User: The target is a DUF5640 domain-containing protein, with this sequence: MKQFYLLAIVATLITACDGLKAIPSEKKSYIGTWQGEYMAITITSDAKINYKYKKDTVSKTIQAPIFEFIGNDFKVSVSGLNTVFVVSKVPYFEDGVWKMVIDDQLVIRKNALYL

The starting nanobody, numbered sequentially rather than by an antibody scheme, is: QVQLVESGGGLVQAGGSLRLSCAASGFTFSSADMHWYRQAPGKEREWVAAIEYDGDETHYADSVKGRFTISRDNAKNTVYLQMNSLKPEDTAVYYCNVPDVAENGTLEYYWGQGTQVTVSA

Advisor: Every structure and binding change discussed here is a computational prediction, not an experimental observation.

User: Can the variant with valine in place of the binder's Ala32, in CDR1, out-bind the starting design?

Advisor: No, it is predicted to tie. Valine rests against the target's Asn111 and Leu113, which alanine only grazes, while the binder's Ser31 trades packing on target Ala112 for a hydrogen bond to its backbone. These shifts bring no clear gain, so the starting design remains the template for further mutations.

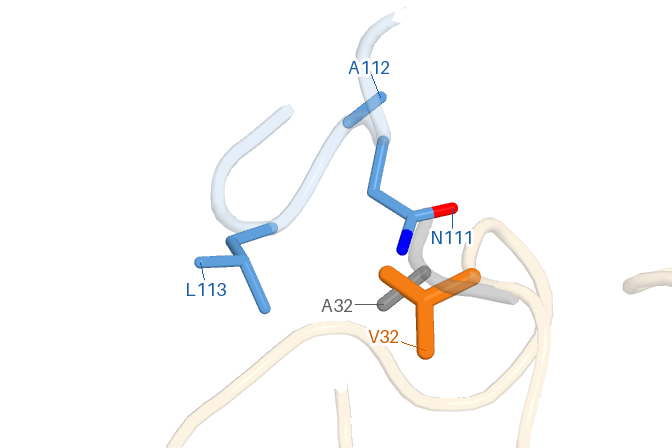
Valine in place of Ala32 beside the target's Asn111, Ala112 and Leu113, with the old side chain gray, the new one orange and target residues blue. The close-ups each come from a single predicted structure, whose polar contacts are dashed; the text follows the consensus of the predictions, so the two can differ.

User: Tighter or looser binding with alanine in place of Ser31 in CDR1 and phenylalanine in place of Val101 in CDR3?

Advisor: Much looser, by prediction. In the template, Ser31 touches the target's Ala112 and shares a backbone hydrogen bond with it, while Val101 nestles against the target's Gln35, Ile108 and Lys110. The variant has no reliable bound pose. The ring may be too bulky, but either mutation could be responsible.

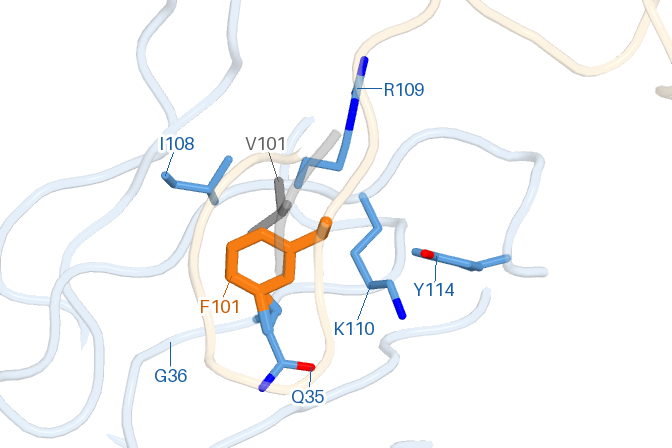
Phenylalanine in place of Val101, with the target's Gln35, Ile108 and Lys110.

User: What verdict would you give glutamine in place of Glu52 and leucine in place of His59, both in CDR2?

Advisor: Neutral; predicted binding is about flat, and the template stays. Uncharged glutamine gives up the salt bridge to the target's Arg109. Leucine keeps histidine's contact with target Trp98 and adds Phe93, which the binder's His35 now reaches too. Better packing on these aromatic rings may offset the lost charge pair.

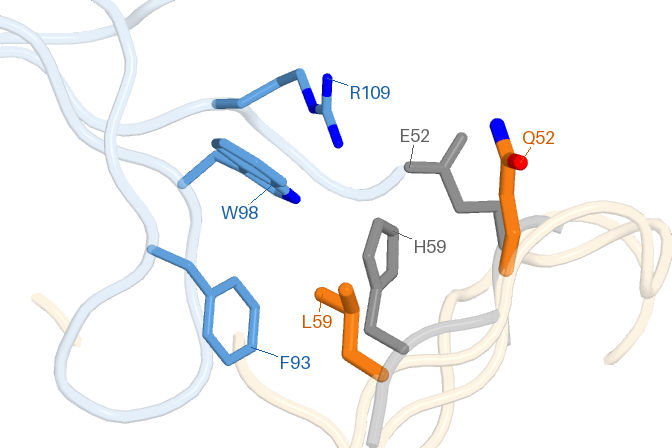
Glutamine in place of Glu52 and leucine in place of His59, with the target's Phe93, Trp98 and Arg109.

User: Is isoleucine in place of Pro99, in CDR3, likely to hurt the interaction?

Advisor: No, it is predicted to help, and this variant becomes the template. Like proline, isoleucine lies against the target's Val97 and makes a backbone hydrogen bond to its Asn111. The binder's Glu52 gains contact with target Trp98, while its Leu107 leaves Val97. These contacts hardly explain the gain; removing proline's backbone constraint may let the loop settle better.

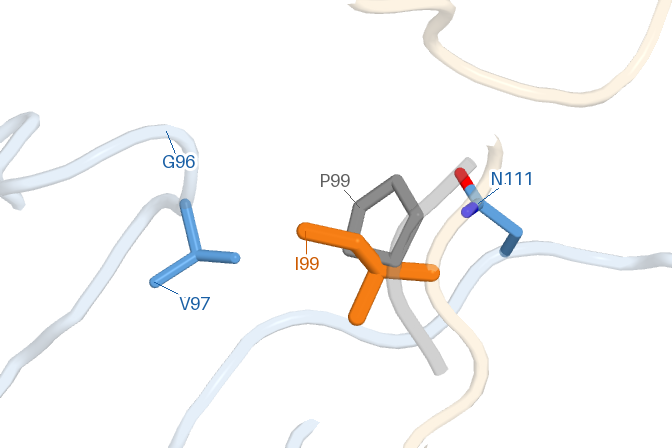
Isoleucine in place of Pro99, with the target's Gly96, Val97 and Asn111.

User: Predict the consequence for target engagement of isoleucine in place of Val101 and tyrosine in place of Glu103, both in CDR3.

Advisor: Far weaker engagement is expected. The template has Val101 against the target's Gln35, Ile108 and Lys110, and a backbone hydrogen bond from Glu103 to Gln35. No convincing pose emerges for the variant. Isoleucine is just one carbon larger than valine, so that site may be very tight, though tyrosine could equally be the cause.

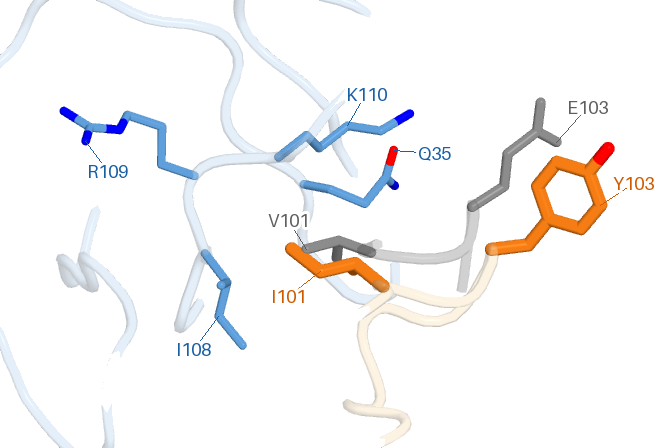
Isoleucine in place of Val101 and tyrosine in place of Glu103, with the target's Gln35, Ile108 and Lys110.

User: Would glutamine in place of Asp100, in CDR3, tighten or loosen the grip?

Advisor: Loosen it, the prediction says. Aspartate sits against the target's Leu113, whereas glutamine only brushes its Asn111. CDR1 also lets go of Leu113, losing Phe27's packing and Thr28's hydrogen bonds to the backbone. Asp100 may help hold both loops around that leucine.

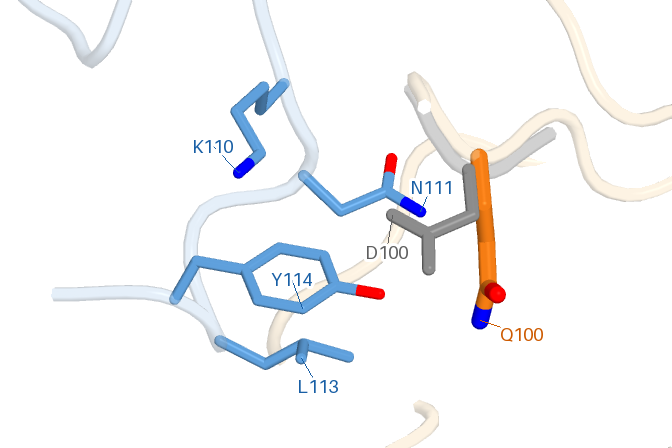
Glutamine in place of Asp100, with the target's Asn111 and Leu113.

User: Can a variant with valine in place of His59 in CDR2 and tryptophan in place of Val101 in CDR3 out-bind the template?

Advisor: No, it is predicted to fall far short. In this template His59 leans on the target's Phe93, and Val101 on its Gln35, Ile108 and Lys110. The variant cannot be placed on the target with confidence. Tryptophan plausibly overfills the valine's space, although the mutation at 59 may contribute.

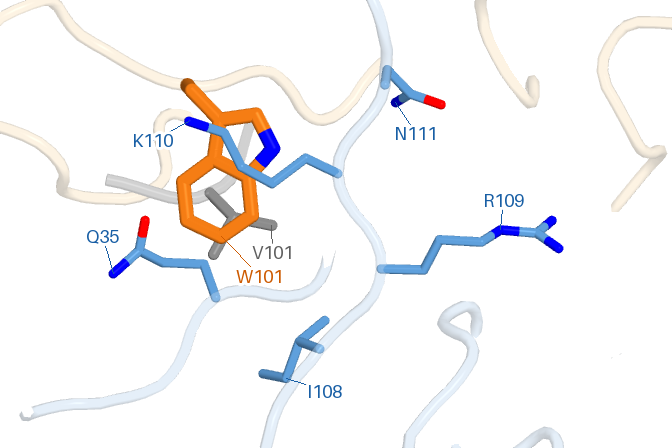
Tryptophan in place of Val101, laid onto the template's pose, with the target's Gln35, Ile108 and Lys110.

User: Tighter or looser binding with threonine in place of Asp100?

Advisor: Looser, as modelled. Like glutamine, threonine leaves the target's Leu113 and barely reaches Asn111, and the binder's Thr28 again loses its hydrogen bonds to Leu113. The binder's Ala50 comes off target Phe93, while Trp47 and His59 gain contact with target Asp95 and Trp98, respectively. A short polar side chain is apparently not enough; aspartate's charge or shape may matter.

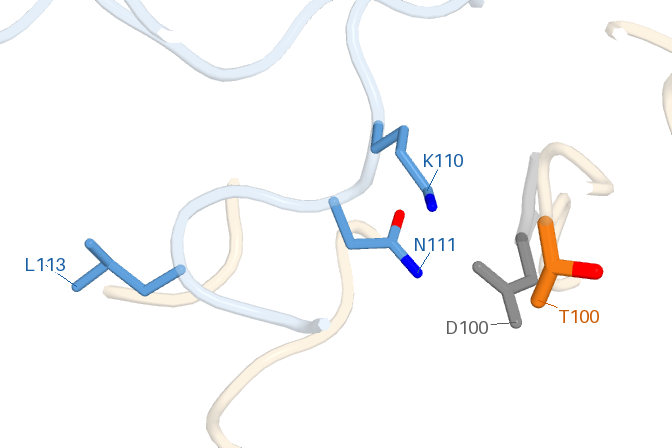
Threonine in place of Asp100, with the target's Lys110, Asn111 and Leu113.

User: What verdict would you give leucine in place of Val98 and arginine in place of Leu107, both in CDR3?

Advisor: Unfavourable; predicted binding goes down. Leucine at 98 presses on the target's Leu113, which valine only skims. Arginine keeps Leu107's contact with target Ile108 and adds a hydrogen bond to the backbone of target Asp95, but it brings a positive charge near the target's Lys99. Repulsion may outweigh the gains, though neither mutation is tested alone.

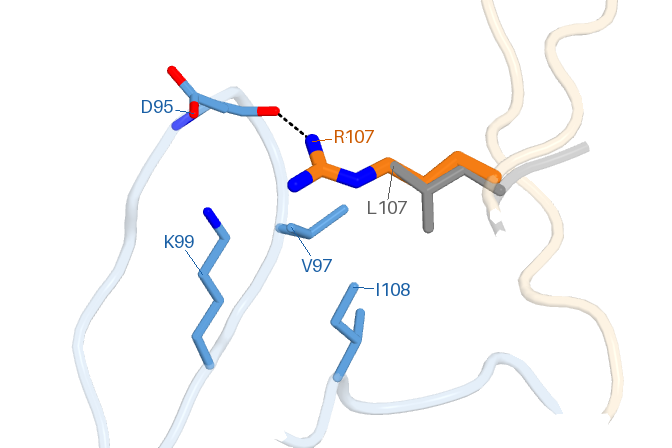
Arginine in place of Leu107, with the target's Asp95, Val97, Lys99 and Ile108.

User: Is serine in place of Asp56 in CDR2, together with threonine in place of Asp100, likely to hurt the interaction?

Advisor: Yes, it is predicted to hurt. Serine forfeits the salt bridge to the target's Lys28. This time threonine touches the target's Leu113 and Leu115, yet the binder's Thr28 still loses its hydrogen bonds to Leu113. Threonine alone already lowers predicted binding, so the salt bridge's worth is unclear.

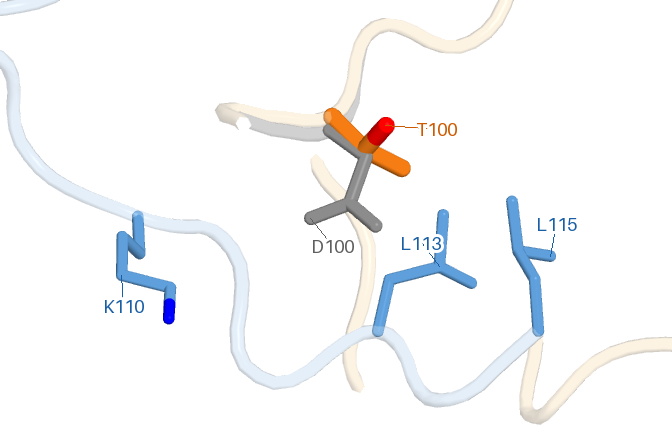
Threonine in place of Asp100, with the target's Lys110, Leu113 and Leu115.

User: Predict the consequence for target engagement of isoleucine in place of Gly26, in CDR1.

Advisor: Weaker engagement is expected. Glycine grazes the target's Tyr114, and isoleucine merely grazes its Leu113. Next door, the binder's Phe27 slips off Leu113, and Thr28 loses its backbone-to-backbone hydrogen bond there. Glycine may allow a loop shape that a branched residue resists.

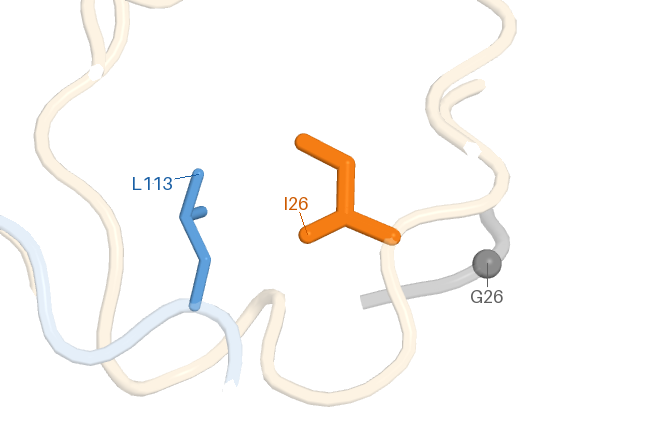
Isoleucine in place of Gly26, with the target's Leu113.

User: Would glutamine in place of Val98 and aspartate in place of Val101, both in CDR3, tighten or loosen the grip?

Advisor: Loosen it greatly, by prediction. Val98 has only glancing contact with the target's Asn111 and Leu113, while Val101 fits against its Gln35, Ile108 and Lys110. The variant yields no trustworthy pose. A charge beside Ile108 may be costly even with Lys110 nearby, but glutamine could also disturb the base of the loop.

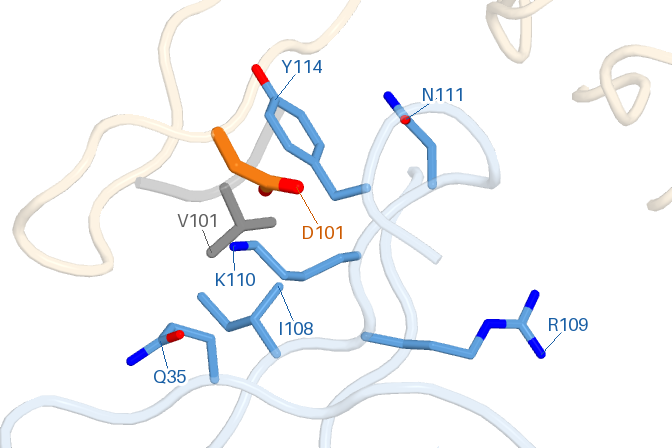
Aspartate in place of Val101, with the target's Gln35, Ile108, Arg109 and Lys110.

User: Can the variant with tyrosine in place of Val101 out-bind the template?

Advisor: No, it falls far short in the prediction. Valine's fit against the target's Gln35, Ile108 and Lys110 gives way to no dependable pose. Here the mutation stands alone, so changing this position is enough. Together with the earlier variants, that suggests a site suited to a small, nonpolar side chain.

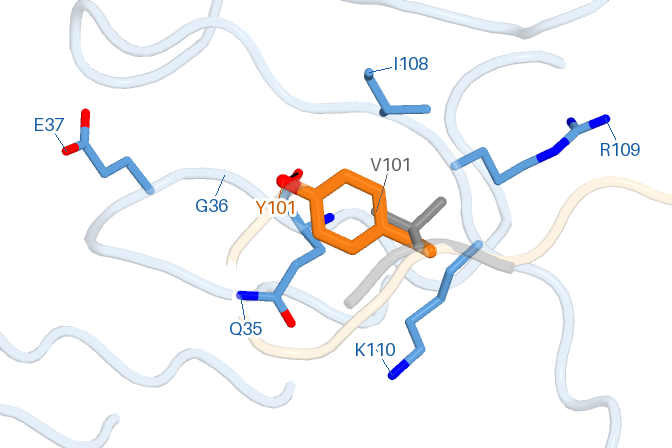
Tyrosine in place of Val101, with the target's Gln35, Gly36, Ile108 and Lys110.

User: Tighter or looser binding with leucine in place of Ala102 and glycine in place of Asn104, both in CDR3?

Advisor: Tighter, as modelled, and both mutations join the template. Position 102 still just brushes the target's Gln35, and 104 adds Gln35 to its light contacts with target Gly36 and Glu37. The binder's Val101 gains a backbone hydrogen bond to target Lys110, while Glu103 loses its bond to Gln35. Glycine may ease the loop's turn, but the credit belongs to the pair.

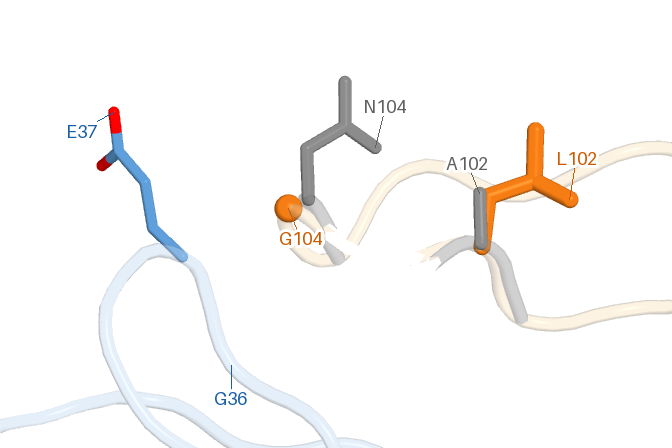
Leucine in place of Ala102 and glycine in place of Asn104, with the target's Gly36 and Glu37.

User: What verdict would you give tyrosine in place of Glu108 and histidine in place of Tyr109, both in CDR3?

Advisor: Favourable; predicted binding goes up, and the template takes both. Neither position touches the target consistently, before or after. The binder's Thr28 gains a hydrogen bond to the backbone of target Leu115, while Ile99 loses contact with target Val97. The effect is presumably indirect, and the contacts leave it largely unexplained.

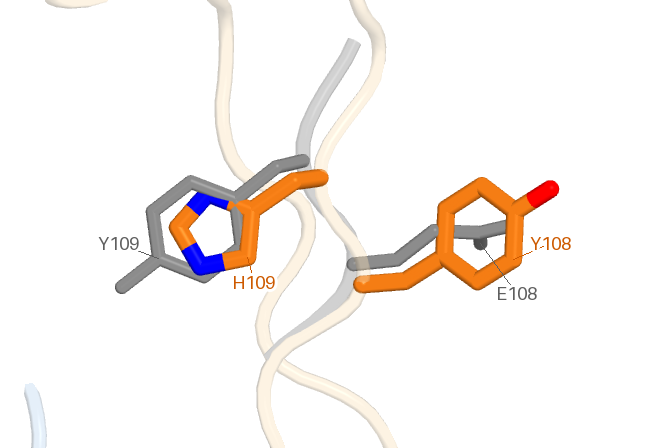
Tyrosine in place of Glu108 and histidine in place of Tyr109, with no target residue close enough to draw.

User: Is arginine in place of Gly105, in CDR3, likely to hurt the interaction?

Advisor: No, predicted binding stays about the same, and the template keeps glycine. Glycine's backbone hydrogen bond to the target's Gly36 is lost. Arginine instead stretches across the target's Gly36, Glu37, Leu106 and Ile108 and hydrogen-bonds to that leucine's backbone. The exchange appears roughly even.

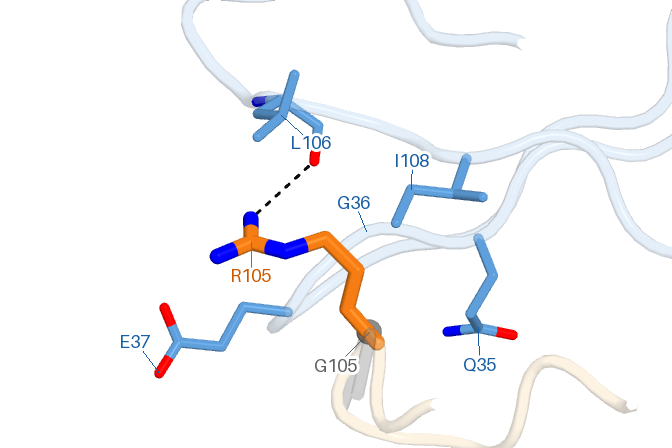
Arginine in place of Gly105, with the target's Gly36, Glu37, Leu106 and Ile108.

User: Predict the consequence for target engagement of leucine in place of Ile99 and valine in place of Leu102, both in CDR3.

Advisor: Far weaker engagement is expected. Yet leucine at 99 keeps the backbone hydrogen bond to the target's Asn111 and adds contact with its Val97, and valine skims target Gln35 just as Leu102 does. The contacts do not account for so large a drop. Altered side-chain branching at either position might reshape the loop.

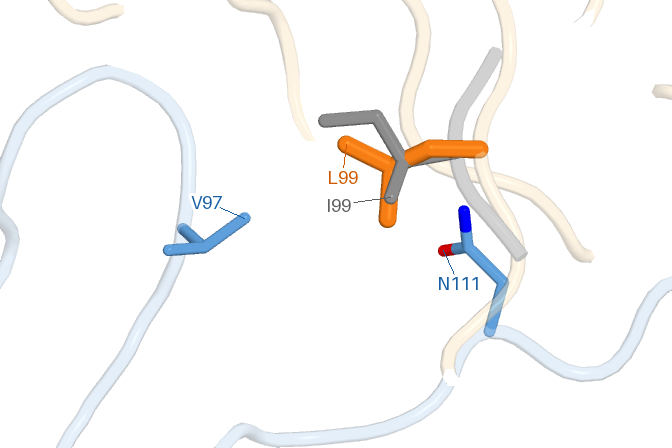
Leucine in place of Ile99, with the target's Val97 and Asn111.

User: Would glutamate in place of Ala50 in CDR2 and asparagine in place of Glu103 in CDR3 tighten or loosen the grip?

Advisor: Loosen it, by prediction, so the template stays. Glutamate meets the target's Phe93 as alanine does, but puts a charge against a nonpolar ring. Asparagine adds a faint touch on target Lys110 to that on Gln35, and the binder's Gly105 loses its backbone hydrogen bond to target Gly36. Either mutation could be the cause.

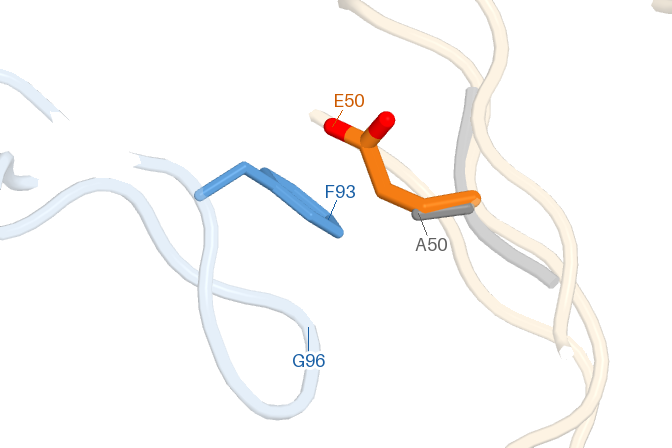
Glutamate in place of Ala50, with the target's Phe93 and Gly96.

User: Which design is best overall?

Advisor: The current template, which carries Ile99, Leu102, Gly104, Tyr108 and His109, all in CDR3. It has a confidently modelled interface and is predicted to bind far better than the starting design.

Its sequence is: QVQLVESGGGLVQAGGSLRLSCAASGFTFSSADMHWYRQAPGKEREWVAAIEYDGDETHYADSVKGRFTISRDNAKNTVYLQMNSLKPEDTAVYYCNVIDVLEGGTLYHYWGQGTQVTVSA

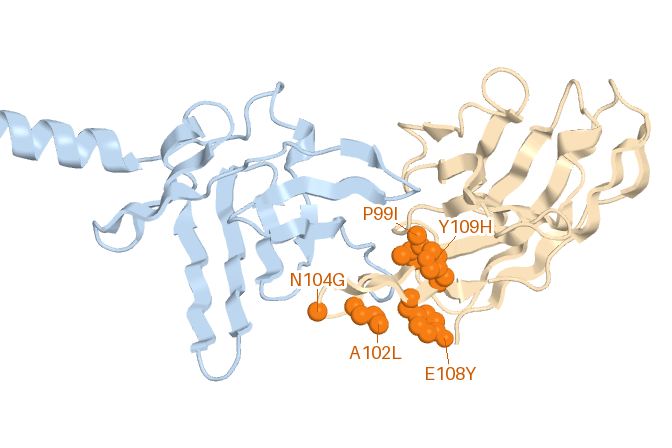
The whole final complex, with the target pale blue, the binder pale orange and side chains that differ from the start as orange spheres.

User: What does this target want from a binder?

Advisor: The predictions favour a compact, nonpolar valine at binder position 101, against the target's Gln35, Ile108 and Lys110. Every variant replacing it loses a reliable pose, though only tyrosine is tested alone.

They also favour a hold on the target's Asn111 to Leu115, much of it through backbone hydrogen bonds from the binder's Thr28, Ser31, Asp33 and Ile99. The binder's Phe27 and Asp100 lie against target Leu113, and keeping Gly26 and Asp100 appears to protect that arrangement.

The target's Phe93 is covered by the binder's Trp47, Ala50 and His59, where uncharged side chains look suitable. Its Arg109 pairs with the binder's acidic Asp33 and Glu52, although Glu52 can give way to glutamine when leucine occupies 59.

In CDR3, the predictions prefer isoleucine to proline at 99, along with the pairs Leu102 with Gly104 and Tyr108 with His109. They argue against bulk or charge at 101 and against combining Leu99 with Val102, and more tentatively against a positive charge near the target's Lys99 or a negative one against its Phe93.